# Side-chain swaps in a minibinder for a molybdopterin synthase sulfur carrier subunit

The target is the molybdopterin synthase sulfur carrier subunit from a Thermoprotei archaeon.

Target sequence: MILKLVFVGGLRRVFGGGIEIKLGKKMKLRDLIEVLVKKNHRLAEVLDTNGPKPGYLLFINDVDYQVLSGMDTEIDDDDVLTLVPVNHGG

Starting binder sequence: MSQSESSESPEDKVMKILEQLLQDLLQALKDADDDDEEDRRIIERIMKVVEKIMKAFEKLRERRKRRKRKKKKG

Here is the predicted structure of the unmutated complex.
């Protein structure tokens, strides 16, 4: 069982099709982001401990994190996170 | 729109999030290249989930309305 990060659009060109990480334990989304950014500093361009940065959507098993428990949402090795860039006029 | 800021139900707040998500996902779908079939499939799959959640919240809203009508008995 392994956590998967899936990248769409321009993020796919930067990060590839996805990243697979074995967590070994459950953790909150905010803690997971710290782990991810430490492993790959470029992820700080799309994520921080407040969530996806402006211009990006974050889905956990196809559900927007805001609909779940936000940054307190628990993540484990079976989950799939998807980052989708969105075009903003500014 | 700095109005009274009161009276939005939890369901209304979630519905606003979902409506904005659909607009954002529609734009992402329009911006996807025709060659990016997997990107389009992922976006469309997520849009179906958003719509399913919206329908579930509408059903909850309907159930609350029926409960309120039953409680009007004096």
């Amino acid at each position: 069982m392994i956590l998967k990060l899936v990248f769409v659009g321009g993020l796919r060109r930067v990060f590839g099709g996805g990243i697979e990480i074995k967590l070994g334990k459950k953790m909150k989304l905010r803690d997971l982001i710290e782990v991810l950014v430490k492993k790959n500093h470029r992820l700080a361009e799309v994520l921080d401990t407040n969530g996806p940065k402006p211009g990006y959507l974050l889905f956990i098993n196809d559900v927007d994190y805001q609909v779940l428990s936000g940054m307190d949402t628990e993540i484990d090795d079976d989950d799939v996170l998807t980052l989708v860039p969105v075009n903003h006029g500014g | 729109m700095s109005q009274s800021e009161s009276s939005e139900s939890p369901e209304d707040k979630v519905m606003k999030i979902l409506e904005q998500l659909l607009q954002d996902l529609l734009q992402a779908l329009k911006d996807a290249d025709d060659d990016d079939e997997e990107d389009r499939r992922i976006i469309e799959r997520i849009m179906k989930v958003v719509e399913k959640i919206m329908k579930a919240f509408e059903k909850l809203r309907e159930r609350r309305k029926r409960r309120k009508r039953k409680k009007k008995k004096g």

All structures and binding outcomes described here come from computation, and none is an experimental measurement.

## The helices facing the target's Leu57, Phe59 and Val8

Step 1 applies L18I, L25H and E38K to the starting design, which is the first template (the best design so far). In binder helix 1, Leu18 grazes the target's Val67 and Leu25 rests against its Leu57 and Phe59, while Glu38 in helix 2 brushes its Arg12. The variant ranks lower. The binder moves, Ile18 makes no lasting contact, and His25 keeps Leu57 but trades Phe59 for a hydrogen bond to the target's Asp64. Lys38 puts a positive charge near Arg12, so both repulsion and poorer hydrophobic cover may contribute.

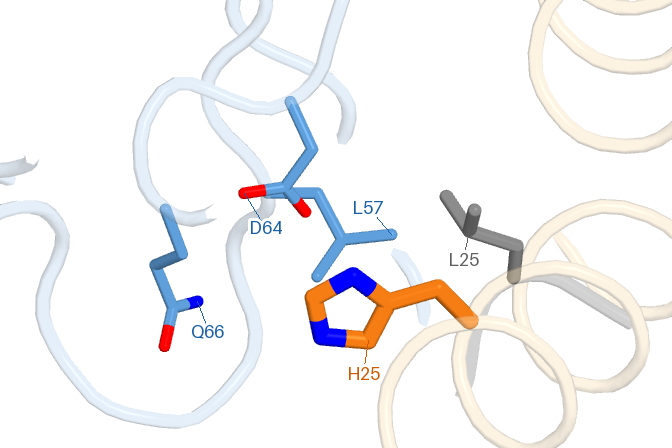
L25H beside the target's Leu57, Asp64 and Gln66, with the old binder laid onto the new pose (old side chain gray, new one orange, target residues blue). In every panel, a dashed line is a polar contact in that particular model; some don't hold up in repeat predictions, and the text doesn't count them.

Step 2 pairs L18D, at the edge of the target's Val67, with I43F, where the helix 2 isoleucine lies against the target's Val8. The pair is computed to be unfavorable. Phe43 keeps Val8 and reaches the target's Val84, but the binder's Leu25 loses Leu57. Asp18 still skims Val67, and a charge beside that nonpolar residue may offset any benefit from the ring.

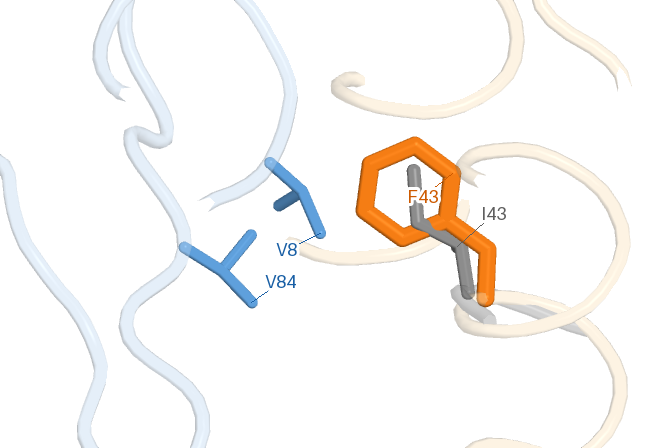
I43F with the target's Val8 and Val84.

Step 3 makes I43W and V49Y in helix 2, replacing residues that touch the target's Val8 and Asp62, respectively. This design ranks far lower. It cannot be placed reliably on the target, so no new contacts can be assigned. One or both rings may be too bulky for the space.

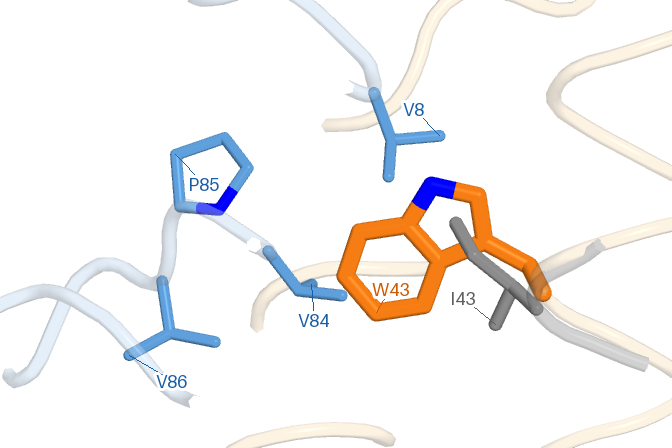
I43W with the target's Val8, Val84, Pro85 and Val86.

Step 4 combines L25V, A28M and D39E. Leu25 covers the target's Leu57 and Phe59, and Ala28 lightly meets its Val84 and Pro85. Asp39 touches the target's Val8, hydrogen-bonds to the Gly9 backbone and forms a salt bridge with Arg12. The result is computed to be strongly unfavorable. Met28 settles against Val84, but the shorter Val25 loses both partners, and Glu39 keeps Val8 and Gly9 without the salt bridge. The binder's Ile17 also leaves the target's Gln66. Uncovering Leu57 and Phe59 is a plausible cost, though it is not tested alone.

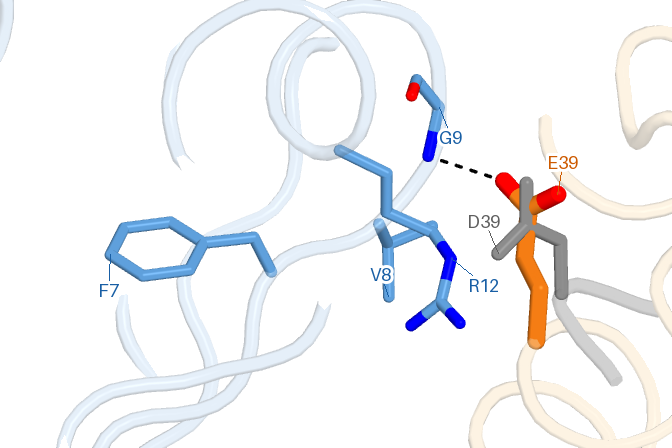
D39E with the target's Phe7, Val8, Gly9 and Arg12.

## Around the target's Asp64, Val67 and Val86

Step 5 introduces L21T and I46L. Leu21 in helix 1 contacts the target's Leu57, Phe59 and Asp64, and Ile46 in helix 2 contacts its Phe59 and Asp62. The variant ranks higher and becomes the template. Thr21 keeps Phe59 and hydrogen-bonds to Asp64, Leu46 retains the isoleucine's partners, and the binder's Asp24 now reaches Leu57. Threonine offers both a methyl group and a hydroxyl, which may suit this boundary between a ring and a carboxylate, although the credit cannot be divided between the swaps.

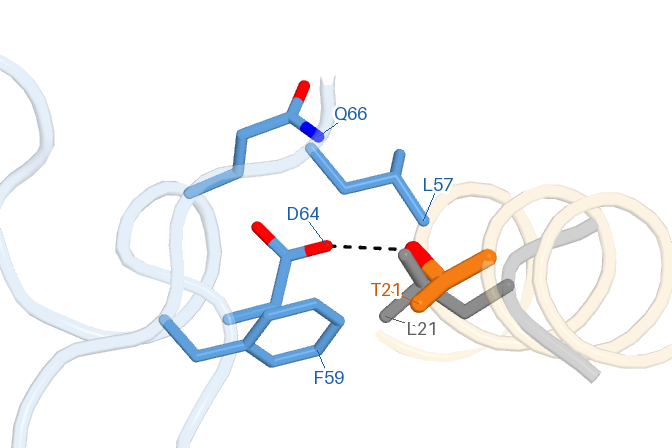
L21T with the target's Leu57, Phe59, Asp64 and Gln66.

Step 6 tests V14D and D24K in helix 1, where Val14 touches the target's Val67 and Asp24 lies against its Leu57 and Val86. The ranking is essentially unchanged, and the template stays. Both new residues keep the same partners. Reversing the charge at position 24 has no evident effect, which suggests that this contact depends little on charge.

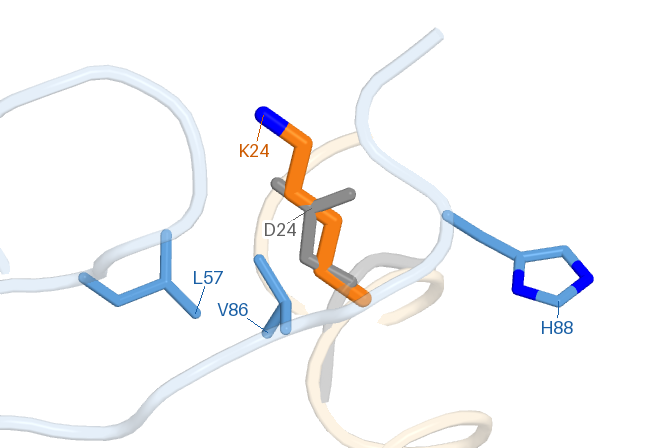
D24K with the target's Leu57, Val86 and His88.

Step 7 makes V14N and D24L at the same sites, facing Val67 and the Leu57–Val86 pair. This variant ranks level with the template and is not kept. The contacts again persist. Leucine looks a natural match for two aliphatic partners, but alongside Asn14 it brings no clear gain, so both positions appear permissive.

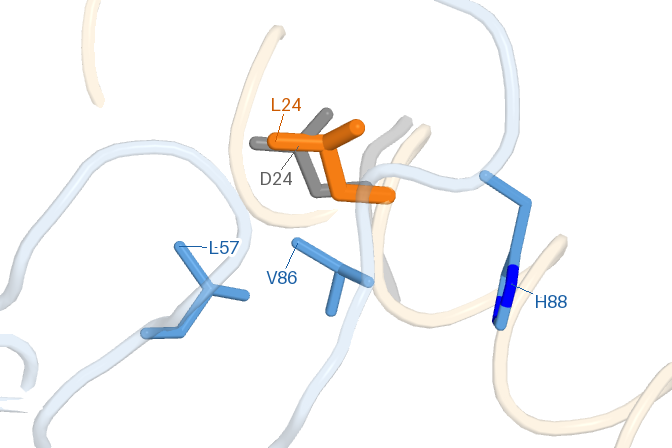
D24L with the target's Leu57, Val86 and His88.

## Around the target's Val8, Gly9 and Arg12

Step 8 brings together D36E, D39S and I53T. Asp36, in the loop between the binder's helices, grazes the target's Arg12, Asp39 engages its Val8, Gly9 and Arg12, and Ile53 in helix 2 rests on its Val63. The combination ranks much lower. The binder is displaced, Glu36 and Ser39 hold no stable contacts, and Thr53 only skims Val63. The binder's Ile42 and Ile43 leave Val8, and its Arg41 approaches the like-charged Arg12. Loosening both ends of helix 2 at once may explain the movement.

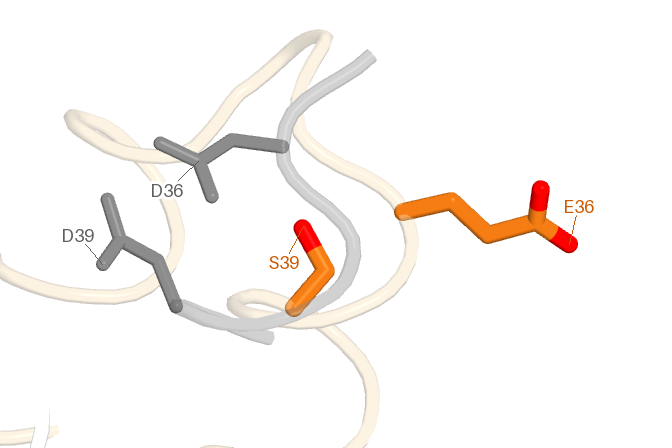
D39S and D36E, with the old binder laid onto the new pose and no target residue near enough to draw.

Step 9 combines Q20R, D24L and D39S. Gln20 in helix 1 has no regular partner on the target, Asp24 touches Leu57 and Val86, and Asp39 engages Val8, Gly9 and Arg12. The set is computed to be favorable, and all three swaps pass into the template. Arg20 stays free of the target, Leu24 keeps its partners, and Ser39 retains only the hydrogen bond to the Gly9 backbone. In this template the binder's Asp36 forms a salt bridge with Arg12, perhaps standing in for Asp39. The source of the gain is unclear, since D24L appears in a neutral step and D39S in an unfavorable one.

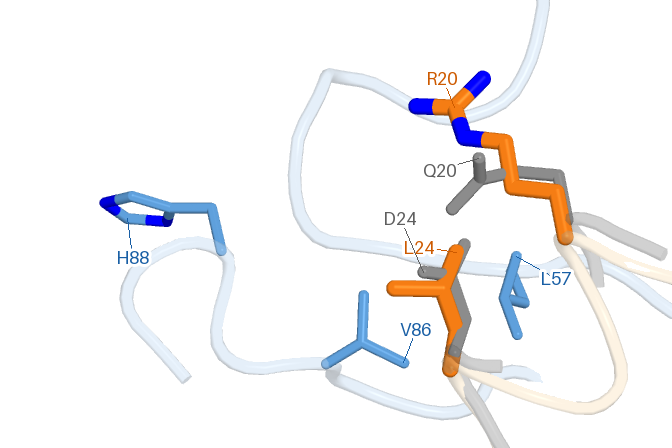
D24L and Q20R with the target's Leu57, Val86 and His88.

Step 10 makes R40K, K52R and K71P, all at helix 2 positions that do not consistently touch the target. The effect is computed to be about neutral, and the swaps are dropped. The new residues also stay clear of the target. Two preserve the charge, and the helix-breaking proline falls near the chain's end, where it probably matters little.

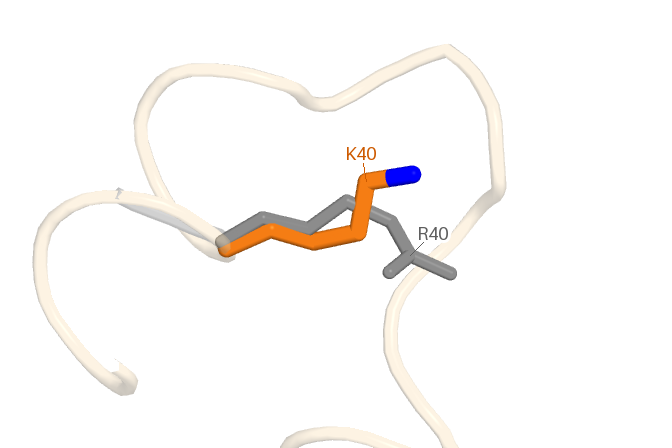
R40K, with no target residue near enough to draw.

Step 11 applies D31G, E38Q and I42L. Asp31 in helix 1 hydrogen-bonds to the target's Asn87, while Glu38 and Ile42 lie against its Arg12 and Val8, respectively. The variant ranks far below the template. The binder adopts another pose, in which none of the new residues holds on to the target. Glycine removes the hydrogen-bonding side chain, glutamine removes a charge near Arg12, and leucine reshapes the Val8 contact, so any of them could be responsible.

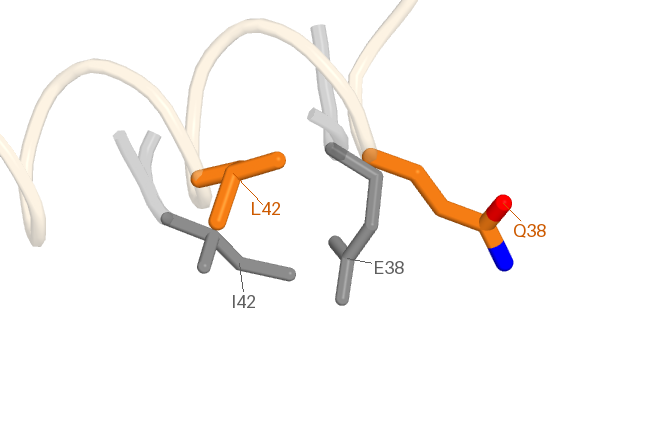
I42L and E38Q, with the old binder laid onto the new pose and no target residue near enough to draw.

Step 12 pairs S39M with I42V, replacing the serine bonded to the target's Gly9 backbone and an isoleucine against its Val8. The design ranks about the same, leaving the template in place. Met39 gives up the hydrogen bond but lies against the target's Val8, Gly9 and Pro85, and Val42 keeps Val8. The binder's Glu38 gains a salt bridge with Arg12, while its Ile43 and Ile53 lose Val8 and Val63. These gains and losses may roughly cancel.

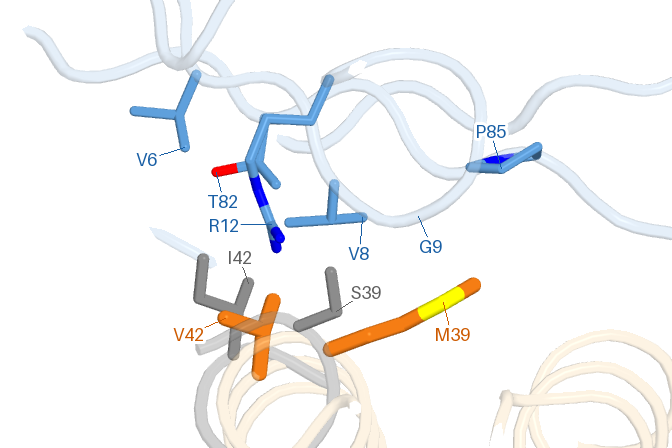
S39M and I42V with the target's Val6, Val8, Gly9, Arg12, Thr82 and Pro85.

## The flanks at the target's Asp62 and Val84–Asn87

Step 13 introduces D36L, R45K and V49K. Asp36 forms a salt bridge with the target's Arg12, Arg45 forms one with its Asp62, and Val49 also touches Asp62. The outcome is computed to be highly unfavorable. No dependable binding arrangement emerges, even though lysines might seem suited to Asp62. Leucine cannot pair with Arg12, and the lysines may not reproduce the fit of arginine and valine, but these explanations are tentative.

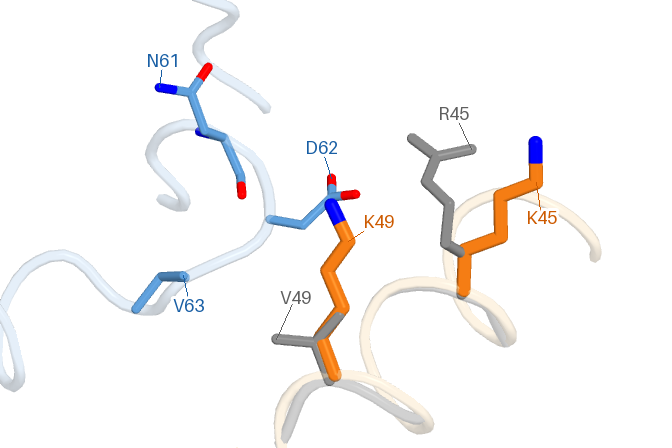
V49K and R45K with the target's Asn61, Asp62 and Val63, the variant laid onto the earlier design's pose.

Step 14 makes A28T and I42T. Ala28 sits lightly against the target's Val84, Pro85 and Val86, and Ile42 contacts its Val8. The pair ranks much lower. The binder docks differently, and neither threonine maintains a contact. Valine, which is similar in shape, is tolerated at position 42 in step 12, so the cost may lie in a hydroxyl beside Val8, in extra bulk at position 28, or in both.

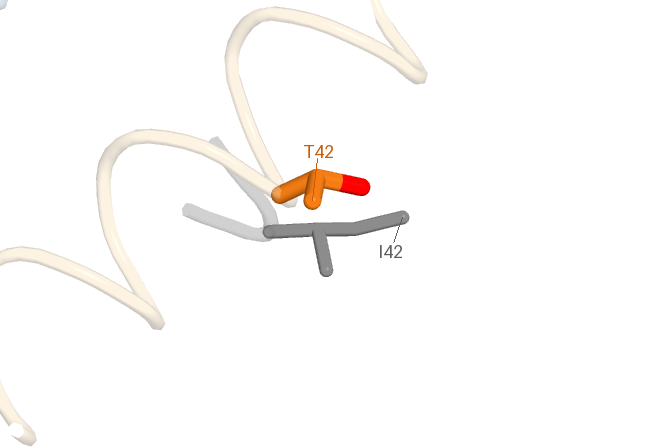
I42T, with the old binder laid onto the new pose and no target residue near enough to draw.

Step 15 combines D36E, V49S and I53T, at residues that meet the target's Arg12, Asp62 and Val63, respectively. These swaps are computed to be strongly unfavorable. The binder slides, and Glu36 loses the salt bridge. Ser49 touches the target's Phe59 and hydrogen-bonds to the Asp62 backbone, while Thr53 only brushes its Val67. In helix 1, Val14 and Leu18 leave Val67, and Thr21 leaves Phe59. D36E and I53T also occur together in step 8, which casts suspicion on them without separating their effects.

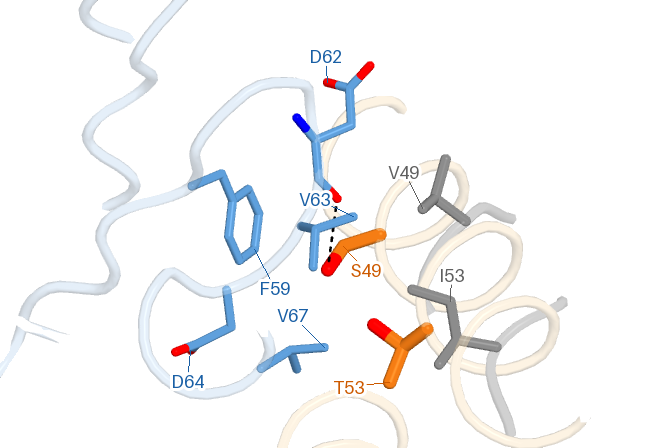
V49S and I53T with the target's Phe59, Asp62, Val63, Asp64 and Val67.

Step 16 applies L24I, A28F and D31L along helix 1. Leu24 contacts the target's Leu57 and Val86, Ala28 grazes Val84 through Val86, and Asp31 hydrogen-bonds to Asn87. The design ranks far lower. It takes up a different orientation, with all three new residues disengaged. Since position 24 accepts varied side chains, crowding by Phe28 or loss of the Asn87 bond seems the likelier cause.

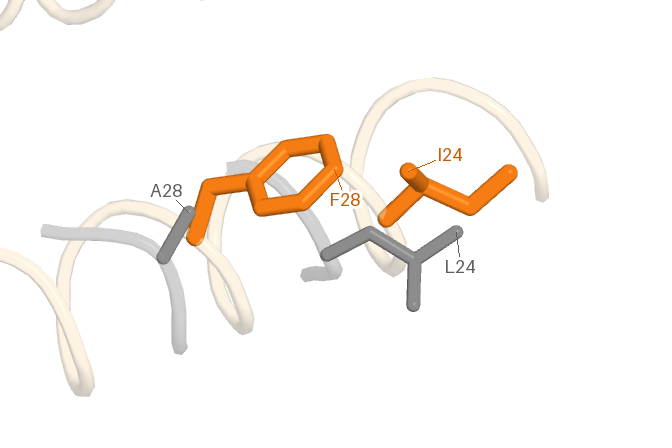
L24I and A28F, with the old binder laid onto the new pose and no target residue near enough to draw.

## What the predictions favor at this interface

The best design is the template from step 9, carrying Q20R, L21T, D24L, D39S and I46L. It ranks higher than the starting design, and its interface is predicted with confidence.

Final binder sequence: MSQSESSESPEDKVMKILERTLQLLLQALKDADDDDEESRRIIERLMKVVEKIMKAFEKLRERRKRRKRKKKKG

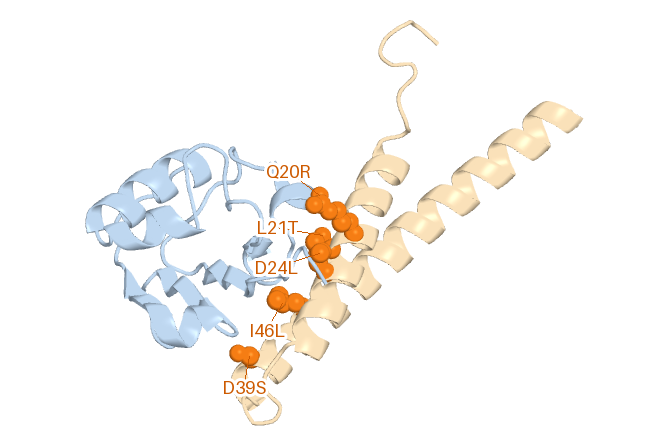
The final complex, with the target pale blue, the binder pale orange and the side chains that differ from the start as orange spheres.

The predictions favor a center of medium-sized aliphatic binder residues: Leu25 over the target's Leu57 and Phe59, Leu46 against Phe59, and Ile42 and Ile43 on Val8. The binder's Val49 and Ile53 extend this surface toward the target's Asp62 and Val63, and its Ile17 and Leu18 meet Val67.

Around that center, the favored design matches polar groups. The binder's Thr21 bonds to the target's Asp64, Asp31 to Asn87, and Ser39 to the Gly9 backbone. Binder Asp33 and Asp36 pair with the target's Arg13 and Arg12, and Arg45 pairs with Asp62. Binder positions 14 and 24 tolerate varied chemistry, and position 39 can also take methionine.

Because every step changes several residues, the cautions are inferences. The predictions argue against enlarging the binder's Ala28, placing aromatic rings at 43, shortening Leu25, or putting polar side chains at 42, 49 or 53. They also favor keeping the aspartates at 31 and 36, and keeping positive charge away from the target's Arg12.